Client: The target is a NUDIX hydrolase from a Dehalococcoidia bacterium: MSETQPGRGRSRVTVLALDRWGSVLVGGEGPPSAILREGESADAGALRVFEETTGELLEELHLFRDGEANHHVYYCDPDLDLDDLDPPAGTSLRYVAPVEIDAIGLADEARTLLTRFVVSSAYRAMFH

The starting binder is a nanobody: EVKLVESGGGLVQPGGSLRLSCAASGFTFSIASMAWYRQTPGKQRDLVADIEGDGRTDYGDSVKGRFTISRDNTKNTVYLQMNSLKPEDTAVYYCTAVYLNRGSRSGIEESWGQGTQVTVSS

Modelled complex:
């Protein structure tokens, strides 16, 4: 009987969700993120983690990064009002403006990702 | 203060090659978005190529397959290798950077170099 280590080498998905002012939705340590389930596509995982984090269903996703280092990163601009969200108990959500990224105590990986995103052409195209 | 200094422009015959360089300082280069734009007199600036801090690239349709953007984070320098040059590539080429600047209102700043002339002519 052989056993495989569960979860080892599975990919991660992250969703960078914007409001209309270009701030990025963040939970406790960073944007919505999760490990993909067995057999789950990256886009299905992105939709799942966003719903688990916010209680909202996304209609649209855009690819920012496609699985480099086992990490798939999507972005979207649902412009959610935090007062209208129904997140799971114990979840704390906020919007982080680009000027705040270095000041709010994000984990290094999340801070780097947010910085790369907000200076990217993908981000710029959303506001031009 | 931010500086972007382009070099490597000049006169070249059709079918020739040039390599542009842009030396950057005054911001955290390794995570900044870098790009090359070009402009001919009386026309708008066109994106030639961009390169993200993690190395992802994109190109304008007219230069795909002929031009290659690259970056060297140890030298804070971005390059544009231009092959198979055509008279239509004649323009002033500008290096640009998009980076975080806590001193700006939005936190994001875009800077432009002074430009370097590329002329493709027989």
């Amino acid at each position: 009987m052989s056993e495989t280590q569960p979860g080892r080498g599975r990919s991660r998905v992250t969703v960078l969700a914007l409001d209309r002012w270009g701030s990025v939705l963040v939970g406790g340590e960073g944007p919505p993120s999760a490990i993909l389930r067995e057999g789950e596509s990256a886009d299905a995982g992105a939709l799942r983690v966003f719903e688990e984090t916010t209680g909202e269903l996304l209609e649209e996703l855009h690819l920012f990064r496609d699985g480099e280092a086992n990490h798939h990163v999507y972005y979207c601009d649902p412009d959610l009002d935090l007062d209208d969200l129904d997140p799971p108990a114990g979840t704390s959500l906020r919007y982080v403006a680009p000027v705040e990224i270095d000041a709010i105590g994000l984990a290094d990986e999340a801070r780097t990702l947010l910085t790369r995103f907000v200076v990217s052409s993908a981000y710029r195209a959303m506001f031009h | 203060e931010v500086k972007l200094v382009e070099s490597g422009g000049g006169l070249v015959q059709p079918g020739g090659s040039l390599r542009l360089s842009c030396a950057a300082s005054g911001f955290t280069f390794s995570i900044a978005s870098m790009a090359w734009y070009r402009q001919t007199p009386g026309k708008q600036r066109d994106l030639v190529a961009d390169i993200e801090g993690d190395g992802r690239t994109d190109y304008g349709d007219s230069v795909k397959g002929r031009f290659t953007i690259s970056r060297d984070n140890t030298k804070n320098t971005v390059y544009l290798q231009m092959n198979s040059l055509k008279p239509e590539d004649t323009a002033v080429y500008y290096c640009t950077a998009v980076y975080l600047n806590r001193g700006s209102r939005s936190g994001i700043e875009e800077s432009w170099g002074q430009g370097t002339q590329v002329t493709v002519s027989s």

Where do they meet?

Consultant: Mainly on a helical target surface including Pro98, Thr115, Arg116, Val119 and Tyr123, beside a loop carrying Arg65. Numbering is sequential along each chain, not by an antibody scheme. All structures and binding effects here are computed rather than measured. Replaced residues always belong to the binder, and their contact partners to the target.

Client: The first mutant changes Asp50 to Glu in CDR2 and Leu100 to Trp in CDR3. Asp50 grazes Ser121; Leu100 rests on Thr115 and Val119.

Consultant: It is predicted to bind worse. Glu50 forms a salt bridge with Arg124, and Trp100 hydrogen-bonds to Pro98's backbone, but binder Ser33 and Asp54 lose contacts. The bulky indole may shift the nanobody.

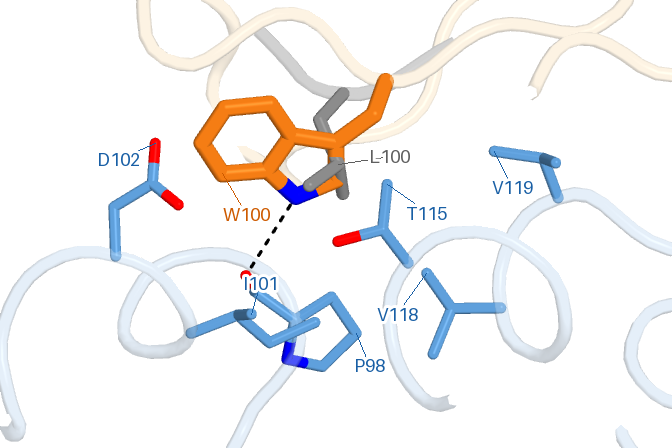
Leu100 to Trp near target Pro98 and Thr115, with the old side chain gray, the new orange and target residues blue. These views use one predicted model apiece and draw its polar contacts as dashes; a bond that most other predictions lack is treated as absent in the text.

Client: What about Glu52 to Ser and Glu110 to Trp? Glu52, in CDR2, touches Ser120 and hydrogen-bonds to Ser121's backbone; Glu110, in CDR3, has no stable partner.

Consultant: Predicted binding is worse. Neither new residue holds a contact, and binder Asp54 loses its salt bridge to Arg65. Serine is probably too short to stand in for glutamate.

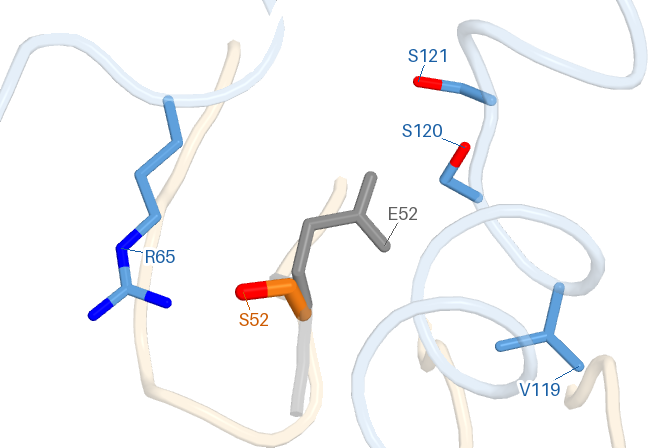
Glu52 to Ser near target Ser120 and Ser121.

Client: And Glu52 to Lys, with Ser33 to Gly in CDR1, where serine touches Val119?

Consultant: This is predicted to bind far worse, with no reliable placement on the target. Charge reversal near target Arg65 might contribute.

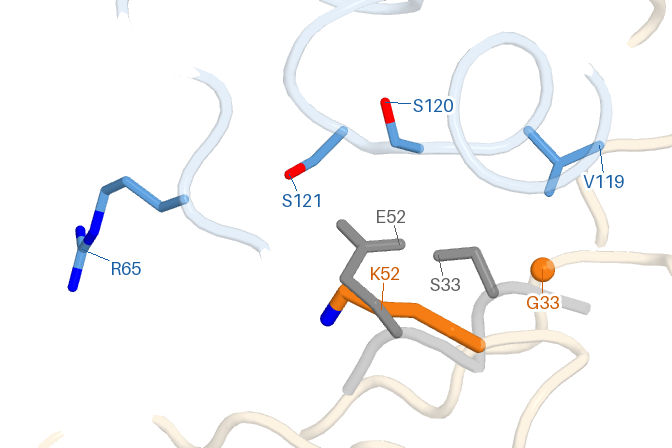
Glu52 to Lys and Ser33 to Gly near target Arg65 and Val119.

Client: Suppose Ser33 goes to Leu, and Ile108 to Tyr? Ile108, in CDR3, nestles against Pro98, Val118 and Tyr123.

Consultant: Binding is expected to be far worse. The arrangement is too uncertain to interpret, though tyrosine may fit that hydrophobic patch poorly.

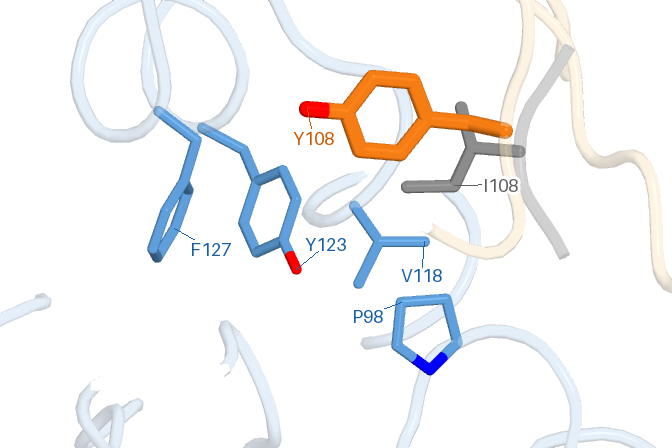
Ile108 to Tyr near target Pro98, Val118 and Tyr123.

Client: How about Asp50 to Tyr, beside Ser121, and Arg56 to Leu? Arg56, in CDR2, lies against the similarly charged Arg65.

Consultant: Predicted binding is about the same, so the starting design stays. Tyr50 hydrogen-bonds to Ser121, and Leu56 touches Arg65 without charge repulsion. The contacts don't explain why this brings no gain.

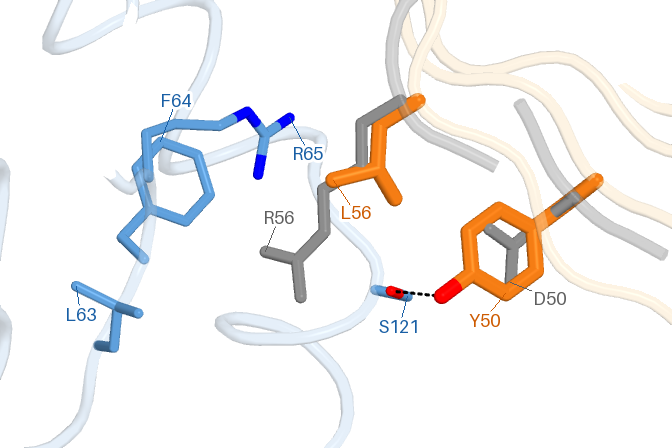
Arg56 to Leu and Asp50 to Tyr near target Arg65 and Ser121.

Client: In CDR1, Ile31 touches Thr115 and Ser33 touches Val119. What of Ile31 to Pro with Ser33 to Phe?

Consultant: The mutant is predicted to bind better and becomes the best design so far. Pro31 meets Thr115 and Arg116, while Phe33 spans Val119, Ser121 and Arg124. Wider coverage plausibly outweighs the loss of binder Asp54's salt bridge.

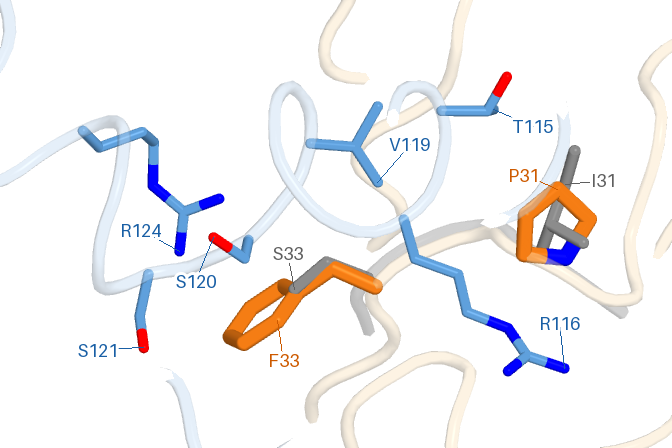
Ile31 to Pro and Ser33 to Phe near target Arg116, Val119 and Arg124.

Client: From there, what about Leu100 to Tyr and Gly107 to Tyr, in CDR3? Leu100 now contacts Pro98, Ile101 and Thr115; Gly107 skims Val99.

Consultant: They are predicted to make binding far worse, and no dependable complex emerges. Two added rings may crowd this surface.

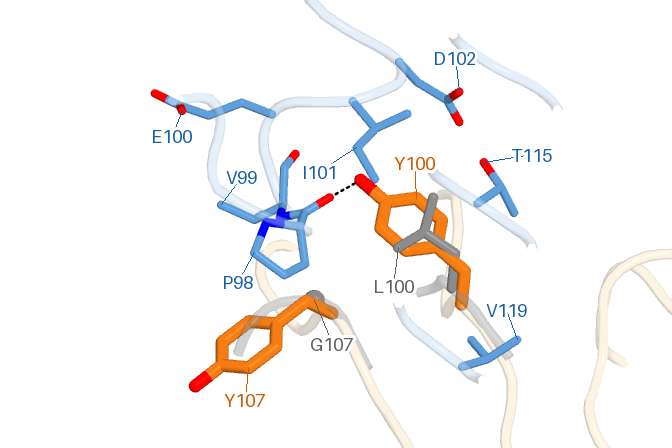
Leu100 to Tyr and Gly107 to Tyr near target Pro98 and Val99.

Client: And Ser30 to Asp with Pro31 to Leu, in CDR1? Ser30 has no lasting contact; Pro31 sits on Thr115 and Arg116.

Consultant: Predicted binding is better, making this the best design so far. Asp30 gains a salt bridge and a backbone hydrogen bond with Arg116, and Leu31 extends to Thr112. Charge pairing, fuller packing or both could be responsible.

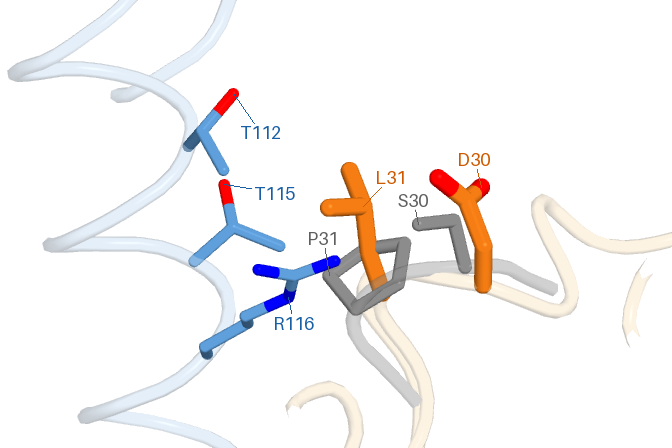
Pro31 to Leu and Ser30 to Asp near target Thr112 and Arg116.

Client: What of Asp54 to Tyr and Arg56 to Lys, in CDR2? Asp54 now only brushes Arg65 and Arg116; Arg56 hydrogen-bonds to Phe64's backbone.

Consultant: The prediction is essentially unchanged, so neither is kept. Tyr54 picks up the Phe64 bond while Lys56 disengages, apparently an even trade.

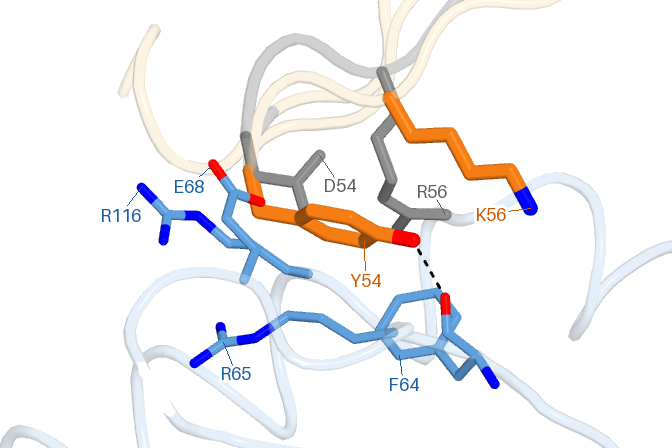
Asp54 to Tyr and Arg56 to Lys near target Phe64 and Arg65.

Client: Consider Glu52 to Val and Val98 to Ile. Glu52 touches Ser120 and hydrogen-bonds to Ser121; Val98, in CDR3, leans on Val119.

Consultant: That pair is predicted to bind far worse. Ile98 keeps Val119 and adds Arg124, but Val52 finds no steady partner. Losing glutamate's reach and hydrogen bond is the likelier cause.

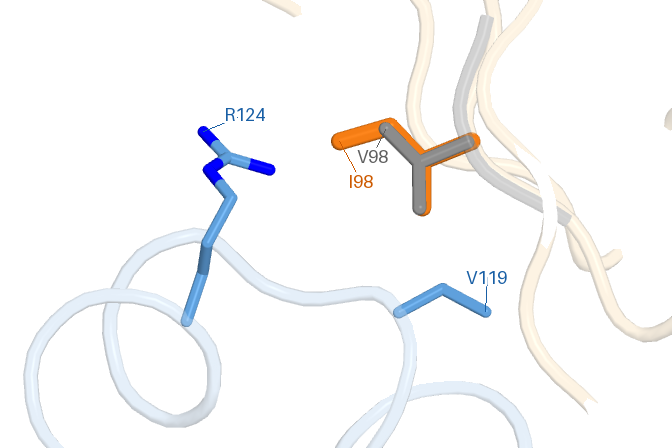
Val98 to Ile near target Val119 and Arg124.

Client: What about Leu31 to Ser and Leu100 to Lys? Both leucines touch Thr115, one also Thr112 and Arg116, the other Pro98 and Ile101.

Consultant: Far worse binding is predicted, although Lys100 forms a salt bridge with Asp102. Ser31 hardly reaches the target, and binder Glu52 leaves Ser120 and Ser121. New polar contacts seem a poor substitute for leucine packing.

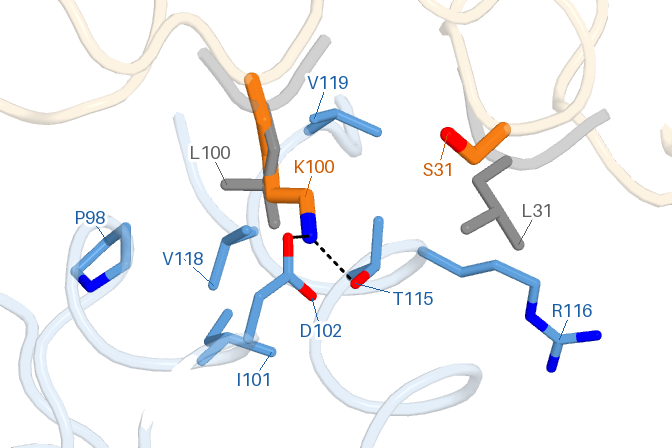
Leu100 to Lys and Leu31 to Ser near target Asp102 and Thr115.

Client: And Leu31 back to Pro, with Phe33 to Ile? Phe33 covers Val119, Ser120, Ser121 and Arg124.

Consultant: Modelled binding is far worse. Pro31 retains only Thr115, and Ile33 only Val119. Proline featured in an earlier improvement, so the missing ring is suspect, though its effect isn't isolated.

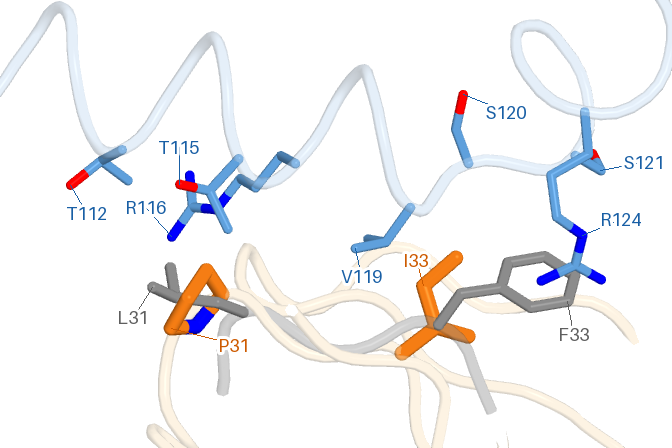
Phe33 to Ile and Leu31 to Pro near target Thr115 and Val119.

Client: Suppose Leu31, on its helical patch, goes to His, and Tyr99 to Pro? Tyr99, in CDR3, just grazes Val119.

Consultant: The mutant is predicted to bind far worse, without a trustworthy pose. Proline might distort CDR3, or histidine might pack less well than leucine.

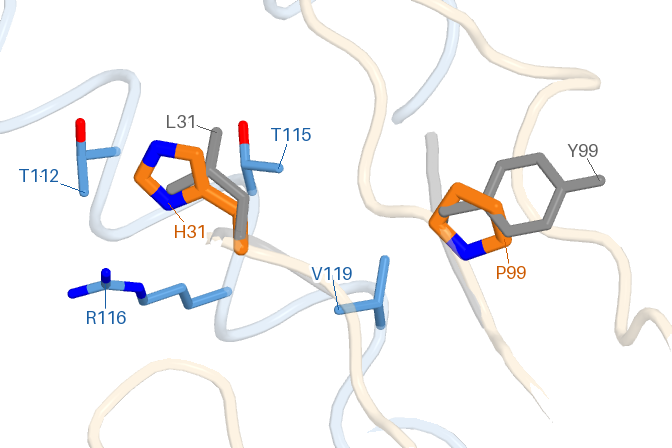
Leu31 to His and Tyr99 to Pro, laid onto the earlier design's pose, near target Thr115 and Val119.

Client: How about Val98 to Thr, against Val119, and Leu100 to Phe, against Pro98, Ile101 and Thr115?

Consultant: Expected binding is worse. Thr98 keeps Val119, but Phe100 trades Pro98 and Ile101 for Asp102, and binder Ile108 loses Tyr123. The ring may unsettle CDR3's hydrophobic fit.

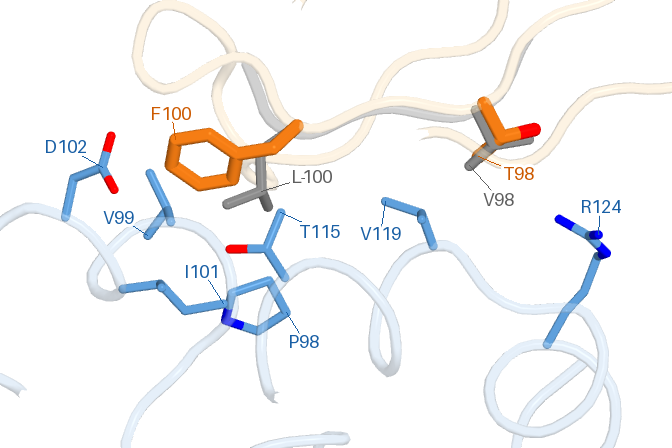
Leu100 to Phe and Val98 to Thr near target Ile101, Asp102 and Val119.

Client: And Phe33 to Met with Ile108 to Phe? Phe33 stretches from Val119 to Arg124; Ile108 meets Pro98, Val118 and Tyr123.

Consultant: It is predicted to bind far worse, despite a new salt bridge from binder Glu110 to Arg124. Met33 holds only Val119, and Phe108 exchanges Pro98 and Val118 for His128. Shape seems to matter beyond hydrophobicity.

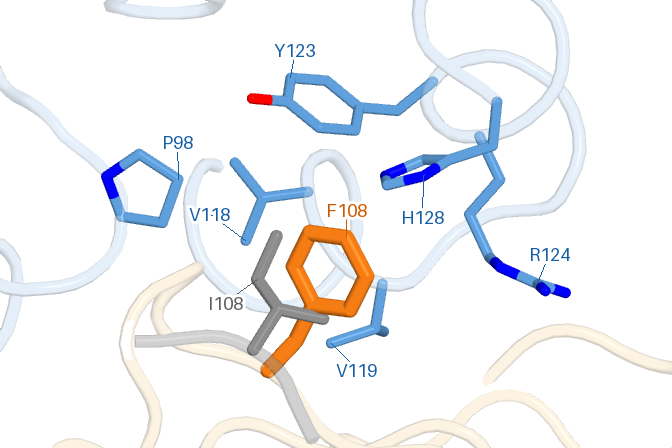
Ile108 to Phe near target Pro98, Tyr123 and His128.

Client: What of Gly53 to Ala and Asp54 to Leu, in CDR2? Both old residues lightly touch Arg116, and Asp54 also Arg65.

Consultant: Together they are predicted to bind better, giving the best design so far. Both settle against Arg116, and Leu54 also against Asp66 and Gly67. Binder residues 53 to 55 make backbone hydrogen bonds to Asp66. Closer seating on this loop probably outweighs the hydrogen bonds lost to Arg116 and Phe64.

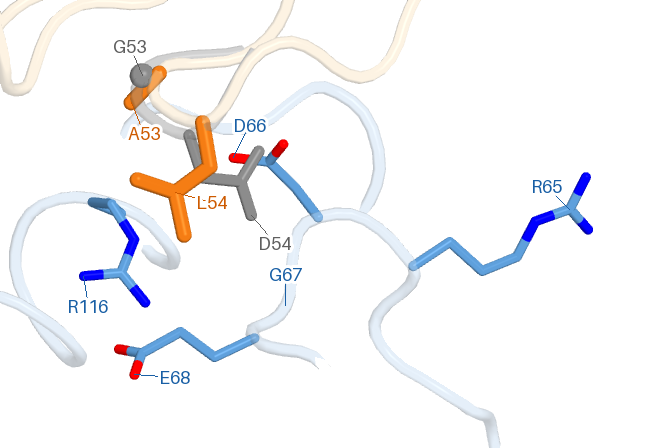
Asp54 to Leu and Gly53 to Ala near target Asp66, Gly67 and Arg116.

Client: What about Leu31 to Lys, against Thr112, Thr115 and Arg116, and Ile108 to Leu, against Pro98, Val118 and Tyr123?

Consultant: Predicted binding is far worse, and the contacts are uncertain. Target Arg116 could repel lysine, and leucine's different branching may also matter.

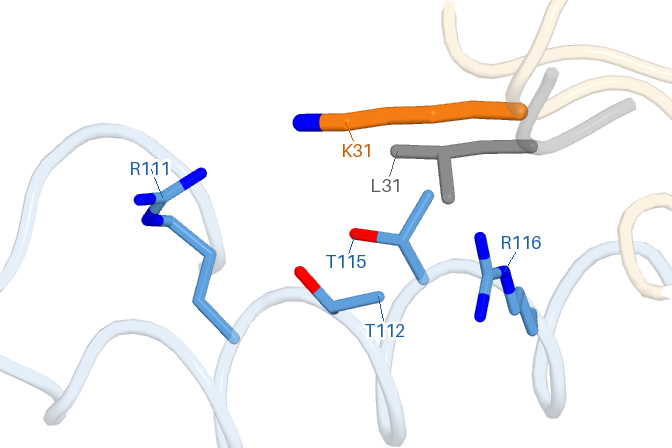
Leu31 to Lys near target Arg111, Thr112 and Arg116.

Client: And Leu100 to Asn with Gly107 to Trp? Leu100 still covers Pro98, Ile101 and Thr115; Gly107 brushes Pro98 and Val99.

Consultant: This mutant is predicted to bind far worse. Trp107 spreads over Pro98, Val99, Ile101, Thr115 and Val118, but Asn100 keeps only Thr115, and binder Gly55 and Arg56 lose their bonds to Asp66. Repacking CDR3 may pull CDR2 out of place.

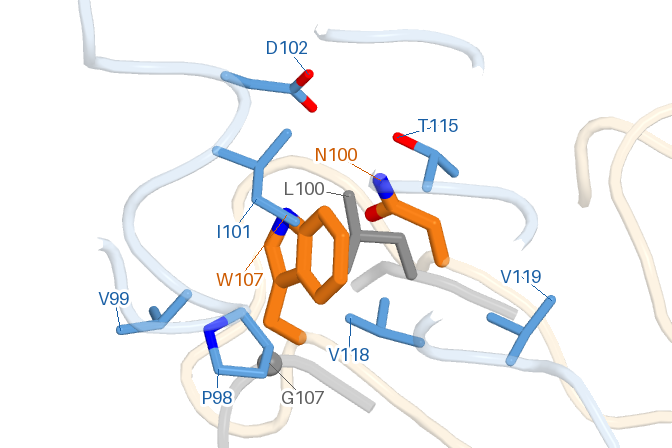
Leu100 to Asn and Gly107 to Trp near target Pro98, Ile101 and Thr115.

Client: Which design is best overall?

Consultant: The one carrying Ser30 to Asp, Ile31 to Leu, Ser33 to Phe, Gly53 to Ala and Asp54 to Leu. It is predicted to bind far better than the start, with a confidently modelled interface: EVKLVESGGGLVQPGGSLRLSCAASGFTFDLAFMAWYRQTPGKQRDLVADIEALGRTDYGDSVKGRFTISRDNTKNTVYLQMNSLKPEDTAVYYCTAVYLNRGSRSGIEESWGQGTQVTVSS

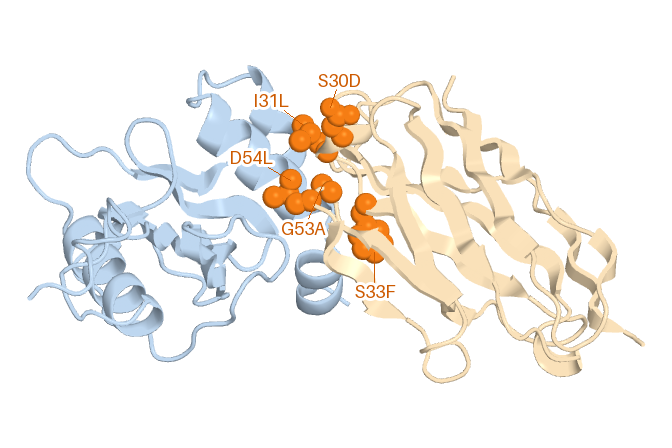
The final complex, with the target pale blue, the binder pale orange and side chains differing from the start as orange spheres.

Client: So what does this target want from a binder?

Consultant: Replacements come in pairs, so individual preferences are inferences. In CDR1, the predictions favor an acid at 30 near target Arg116, leucine at 31 against Thr112 and Thr115, and phenylalanine at 33 across Val119 and Arg124. In CDR2, they favor Glu52 hydrogen-bonding to Ser121, then nonpolar Ala53 and Leu54, with backbone bonds to Asp66. In CDR3, they favor keeping aliphatic Val98, Leu100 and Ile108 on the target's hydrophobic surface around Pro98 and Val119.

They disfavor mutants that remove binder Glu52 or Phe33, put polar residues at 31 or 100, or add aromatic rings at 100, 107 or 108. An extra salt bridge does not appear to repay lost packing.